Fitting a minibinder to an HPr family phosphocarrier protein

A leucine on a target helix, met by side chains from separate stretches of the binder, is the landmark of this site. The target is an HPr family phosphocarrier protein from Lachnospiraceae, and the design is a helical minibinder of 71 residues. All structures and outcomes here are computed predictions, with no laboratory measurement behind them.

Target sequence: MKNMNIYLNTPEDAINFVSTVSKVPYEADLSYGHCMVDAKSILGVLGMAVRKKAKLTIYGEKNMDEVAKELKRYAA

Starting binder sequence: MSEAERIVRERFKELLSLSKSGKVYPFIEFLKEFLGVSEEMADILFEIFENLSEELLERVMKMVFKEYESQ

Computed backbone of the complex, before any changes:
């Protein structure tokens, strides 16, 4: 299990984020406050996570080095 | 792309275009009915979709259809 805080400044950031997370072969959740959405769901992320500091949780670790590098641009 | 996906994408673009000309209600109702989102969420998504470039909108629509088909 891997988690990190992220911040998506614009809708374009959210779109690129979902594209990146969709490469992950594990389930992934994005949470803030009491809300949680599937991090691979573009509508959930667009509607609930733009301009909010949220926590990304990925339920797996194998083969994550390349994706984790790509996700650093969204680190908060 | 399936025929059903193409028809819905064309309807989505048509309703979004009408919304930009001031006829917002049909697009809001489409989002509520087709995507199953609340009116509040539909309002948020409308504002986002209205301001997306065509390229980004196409990417979003492709992602939406992949999500919808997996239901």

That leucine is Leu43, which forms a nonpolar surface on the target with Pro11, Ile15, Val18, Ile42, Leu46 and Gly47. The binder covers it mainly with helices 3 and 4, and hydrogen bonds to the target's Asn16 and Ser41. Each trial mutates the incumbent, meaning the best design so far.

Trial 1 makes the mutation Met41→Gln in helix 3, where the methionine lies against the target's Gly47. The model suggests that this leaves affinity about where it was, and the starting design stays. Gln41 makes no lasting target contact, so the methionine's contact probably contributes little.

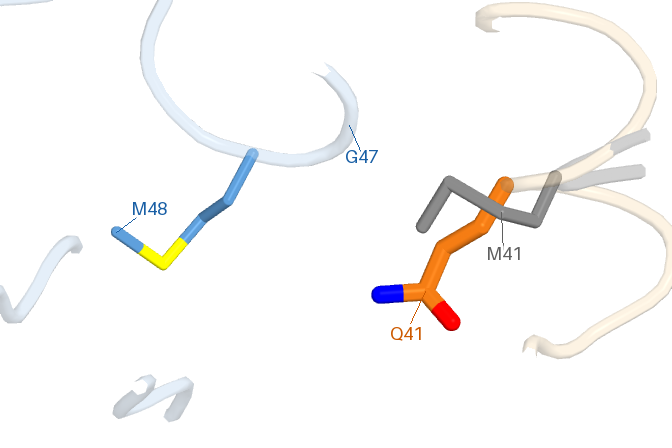
Met41→Gln beside the target's Gly47 and Met48, with the old side chain gray, the new one orange and target residues blue. These views use one predicted model apiece and draw its polar contacts as dashes; the text counts only contacts that most of the models share.

Trial 2 pairs Ile44→Val in helix 3 with Met63→Trp in helix 4. Ile44 touches the target's Gly47, while Met63 rests on its Val18, Ser19 and Ile42. In this variant, predicted binding is far weaker than in the incumbent. No reliable bound arrangement emerges. Tryptophan may be too bulky for the methionine's place, though the valine could share the blame.

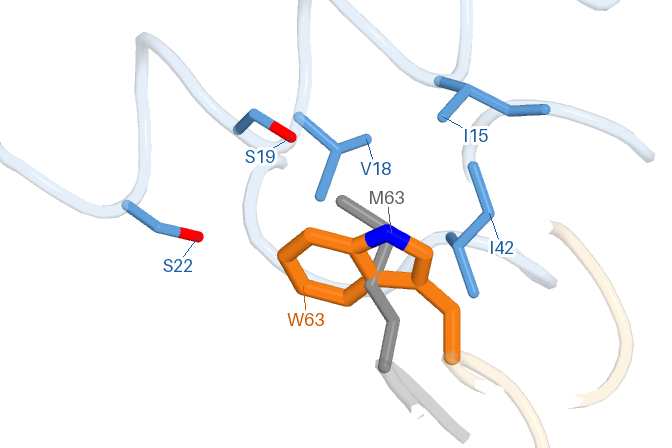
Met63→Trp with the target's Ile15, Val18, Ser19 and Ile42.

Trial 3 introduces Leu45→Ile and Ile48→Thr in helix 3. Leu45 meets the target's Leu43 and Leu46, and Ile48 its Pro11 and Leu46. When modeled, the pair appears to impair binding. Ile45 now touches Gly47 instead, and Thr48 keeps only Leu46. New contacts elsewhere, including a salt bridge from binder Arg59 to target Glu12, apparently cannot repay the lost nonpolar packing.

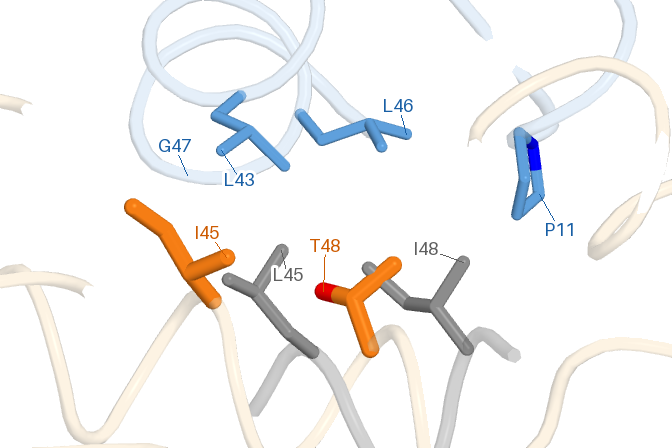
Leu45→Ile and Ile48→Thr with the target's Pro11, Leu43, Leu46 and Gly47.

Trial 4 combines Phe49→Trp in helix 3 with Leu56→Met in helix 4. Phe49 only grazes the target's Leu43 and Leu46, and Leu56 lies on its Glu12 and Ile15. In terms of predicted binding, this is a large step backward. The binder cannot be placed with confidence. Crowding by the larger ring is plausible, but neither mutation is tested alone.

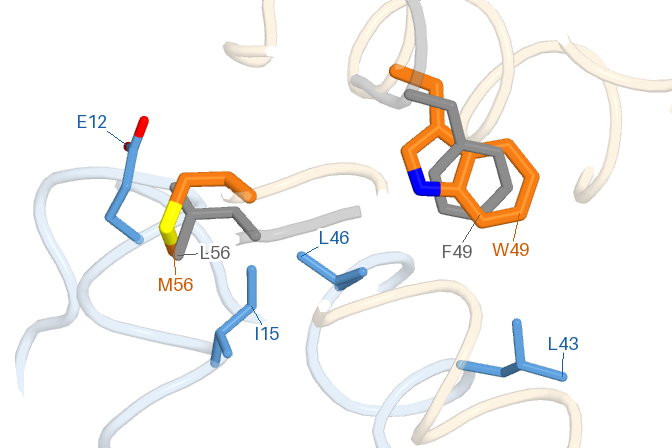
Phe49→Trp and Leu56→Met with the target's Glu12, Ile15, Leu43 and Leu46.

Trial 5 makes Leu56→Asn alone, replacing the same leucine over the target's Glu12 and Ile15. The mutation leaves predicted affinity roughly as is, and the incumbent stays. Asn56 keeps the contact with Ile15 and gives up Glu12, which suggests that this position does not need a large nonpolar side chain.

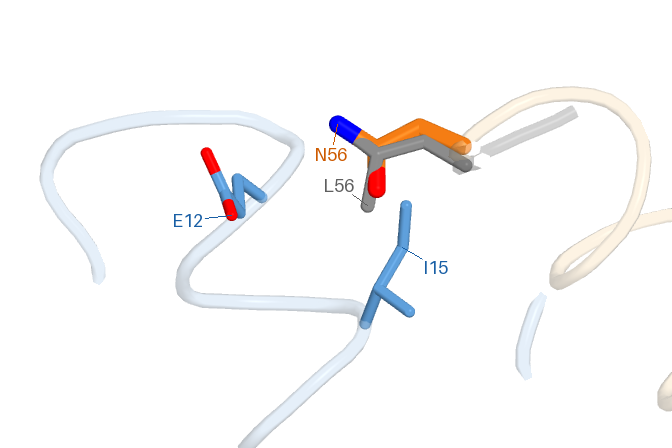
Leu56→Asn beside the target's Glu12 and Ile15.

Trial 6 puts Arg59→Tyr and Val60→Met into helix 4. Arg59 leans on the target's Ile15 and hydrogen bonds to Asn16, while Val60 sits among the target's Ile15, Ile42 and Leu46. The model suggests that affinity ends up much lower than before. It offers no dependable complex to inspect. Tyrosine may be unable to reproduce the hydrogen bond, or methionine may overfill a space suited to valine.

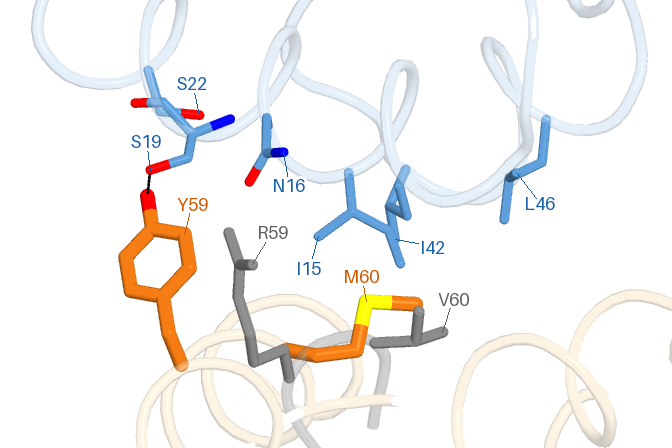
Arg59→Tyr and Val60→Met with the target's Ile15, Asn16, Ile42 and Leu46.

Trial 7 joins Leu52→Phe, in a loop touching the target's Pro11, with Glu67→Arg in helix 4, where the glutamate hydrogen bonds to the target's Ser41. Here the computed bond with the target is weaker than in the incumbent. Phe52 keeps Pro11 and adds the target's Leu46, while Arg67 trades Ser41 for a salt bridge to the target's Asp38. The serine hydrogen bond may be worth more than the new charge pair, although the phenylalanine could also be responsible.

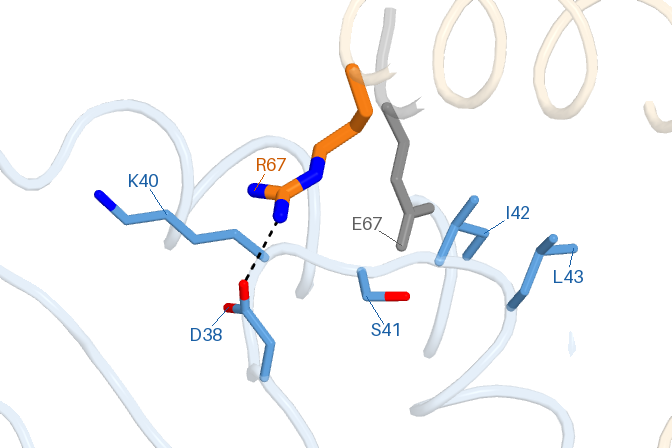
Glu67→Arg with the target's Asp38, Lys40 and Ser41.

Trial 8 makes Val64→Ala and Glu69→Ile in helix 4. Val64 touches the target's Leu43, and Glu69 has no persistent target contact. The modeled pair appears to enhance binding, and this variant becomes the incumbent. Ala64 still reaches Leu43, and binder Leu31 takes over from Leu35 in packing against it, while Ile69 stays off the target. Alanine may let the binder settle differently around Leu43, and it favors helices more than valine does, but the credit cannot be divided between the mutations.

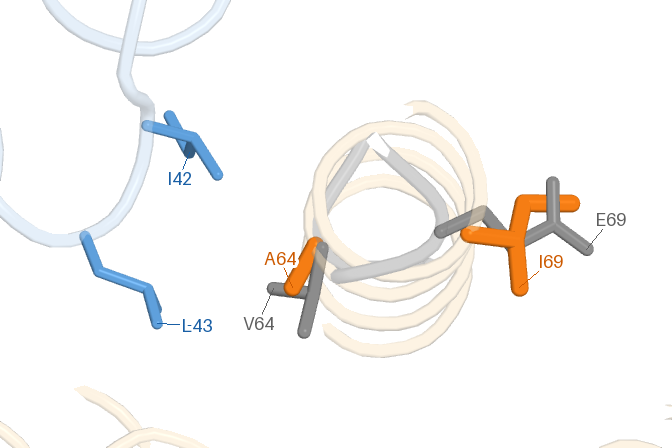
Val64→Ala and Glu69→Ile, with the target's Ile42 and Leu43.

Trial 9 brings Leu16→Ala in helix 1, outside the interface, and Leu35→Met in a loop that now just brushes the target's Leu43. For predicted binding, this is an improvement over the incumbent, and both mutations are carried forward. Met35 packs against Leu43, while binder Leu45 and Ala64 lose their contact with it. The flexible methionine may reach where a branched leucine falls short, though an indirect effect of Ala16 remains possible.

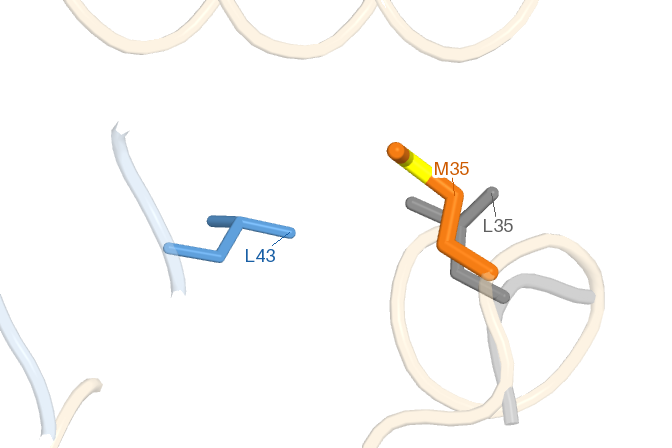
Leu35→Met beside the target's Leu43.

Trial 10 tries Leu31→Tyr in helix 2 with Ile48→Gln in helix 3. Leu31 touches the target's Leu43, and Ile48 covers its Pro11 and Leu46. Together they sharply weaken predicted affinity. Tyr31 keeps Leu43 and binder Leu45 regains it, but Gln48 only skims the target's Pro11, Leu46 and Val50, and binder Arg59 leaves Ile15. As with threonine earlier, a polar residue at position 48 seems a poor match for this nonpolar patch, though neither is tested alone.

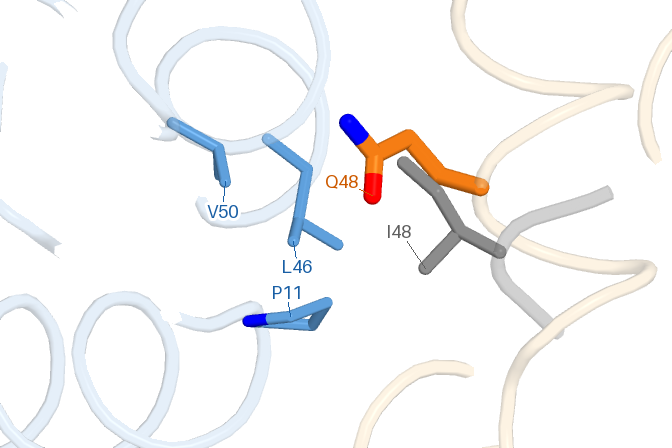
Ile48→Gln with the target's Pro11, Leu46 and Val50.

Trial 11 places Val60→Tyr and Met63→Phe in helix 4. Val60 contacts the target's Ile15, Ile42 and Leu46, and Met63 its Val18 and Ile42. The model suggests that this leaves affinity far below the incumbent's. It finds no convincing way to seat the binder. Rigid rings on neighboring turns could hold the helix away from the target.

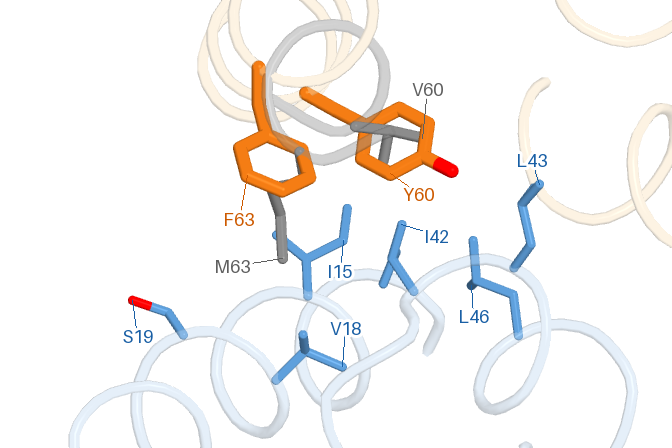
Val60→Tyr and Met63→Phe with the target's Ile15, Val18, Ile42 and Leu46.

Trial 12 returns to the leucine over the target's Glu12 and Ile15 with Leu56→Lys. In this variant, binding is predicted to be weaker than in the incumbent. Lys56 touches the same residues without forming a salt bridge to Glu12, and binder Arg59 slips off Ile15. Since neutral asparagine is tolerated here, the trouble may be lysine's length or its positive charge a turn away from Arg59.

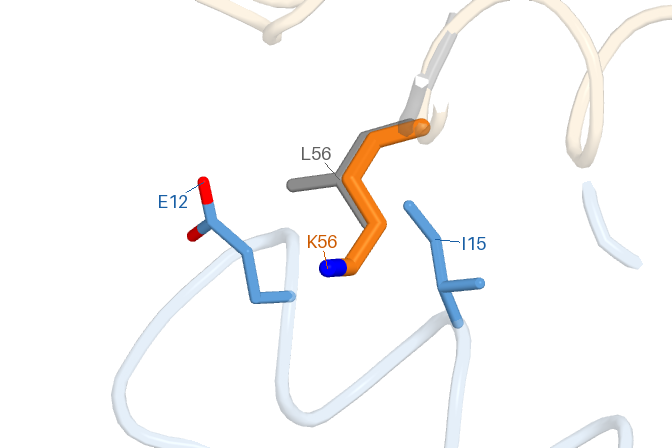
Leu56→Lys beside the target's Glu12 and Ile15.

Trial 13 makes Leu31→Ala, shortening a helix 2 side chain that rests on the target's Leu43. As modeled, the mutation appears to enhance binding, and it joins the incumbent. Ala31 hardly reaches Leu43, but binder Phe27 and Leu45 now pack against that residue, and Ile44 meets the target's Gly47. Removing bulk probably lets these neighbors close in. Arg59 again loses Ile15, so that loss alone is unlikely to explain the lysine result.

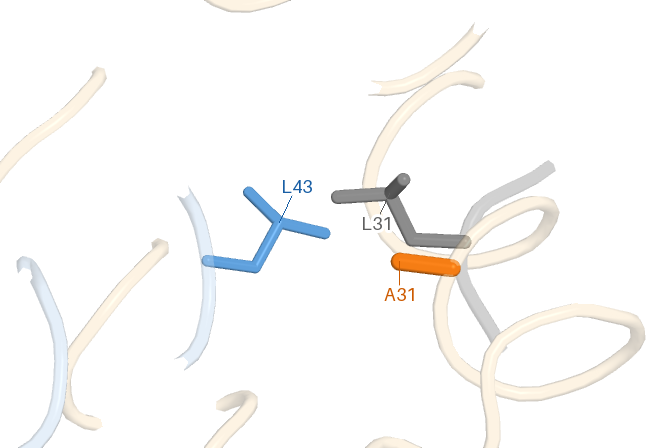
Leu31→Ala beside the target's Leu43.

Trial 14 combines Leu56→Asn, over the target's Glu12 and Ile15, with Met63→Ile, over its Val18 and Ile42. In terms of computed binding, this is a step backward. Asn56 keeps only Ile15, and Ile63 only Ile42. Among other shifts, binder Glu67 moves its hydrogen bond from the target's Ser41 to the backbone of Ile42. Because Asn56 makes little difference in the starting design, suspicion falls on the shorter, branched Ile63, which misses Val18.

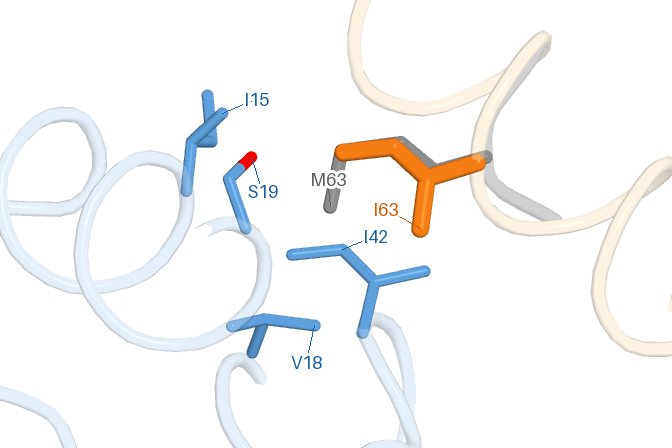
Met63→Ile with the target's Ile15, Val18, Ser19 and Ile42.

Trial 15 makes Ser21→Ala and Ile28→Val in helix 2, where neither residue is in regular contact with the target. The pair weakens predicted affinity. The new residues also stay clear of the target, and binder Phe49 gains a contact with Leu43. The contacts do not explain this result.

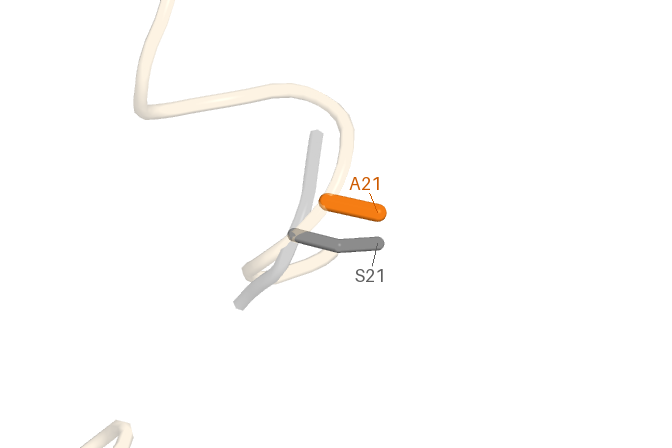
Ser21→Ala, with no target residue near enough to be drawn.

Trial 16 pairs Met35→Trp, in the loop against the target's Leu43, with Val60→Tyr, facing its Ile15, Ile42 and Leu46. The model suggests that affinity falls far below the incumbent's. No trustworthy complex results. Every variant that enlarges position 60 shares this fate, which points to limited room there, although each carries a second mutation.

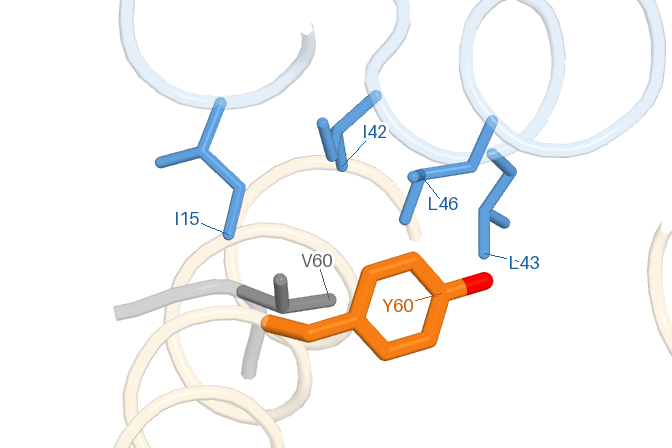
Val60→Tyr with the target's Ile15, Ile42, Leu43 and Leu46.

The best design overall is the incumbent from trial 13, which carries Leu16→Ala, Leu31→Ala, Leu35→Met, Val64→Ala and Glu69→Ile. It is predicted to bind far better than the starting design, and its interface is modeled with confidence.

Final binder sequence: MSEAERIVRERFKELASLSKSGKVYPFIEFAKEFMGVSEEMADILFEIFENLSEELLERVMKMAFKEYISQ

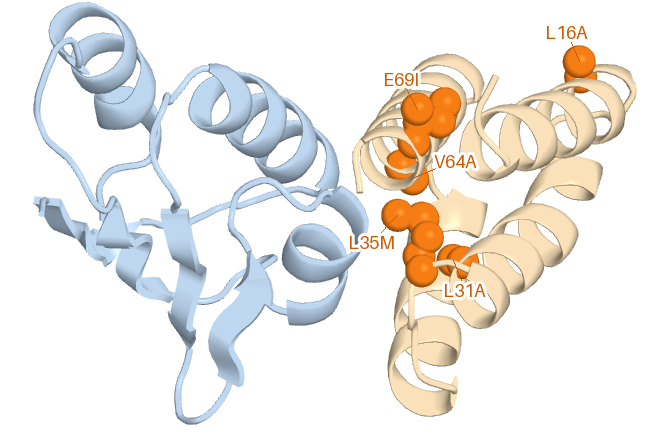
The whole final complex, with the target pale blue, the binder pale orange and the side chains that differ from the start as orange spheres.

The predictions favor a binder that surrounds the target's Leu43 with nonpolar side chains without crowding it. Binder Phe27, Met35, Val37, Leu45 and Ala64 supply that cover, and a small residue at position 31 is the one gain traced to a single mutation. Aliphatic side chains carry most of the remaining interface: Ile48 on the target's Pro11 and Leu46, Leu52 on Pro11, a compact Val60 among Ile15, Ile42 and Leu46, and a flexible Met63 across Val18 and Ile42. Binder Met41 and Ile44 lie over the target's Gly47.

The favored designs also keep hydrogen bonds from binder Arg59 to target Asn16 and from binder Glu67 to target Ser41, while positions 41 and 56 each tolerate a neutral amide in the starting design. The predictions argue against lysine at 56 and, on the less certain evidence of paired mutations, against polar residues at 48, larger residues at 60, aromatic or beta-branched residues at 63, tryptophan at 35 or 49, and charge reversal at 67.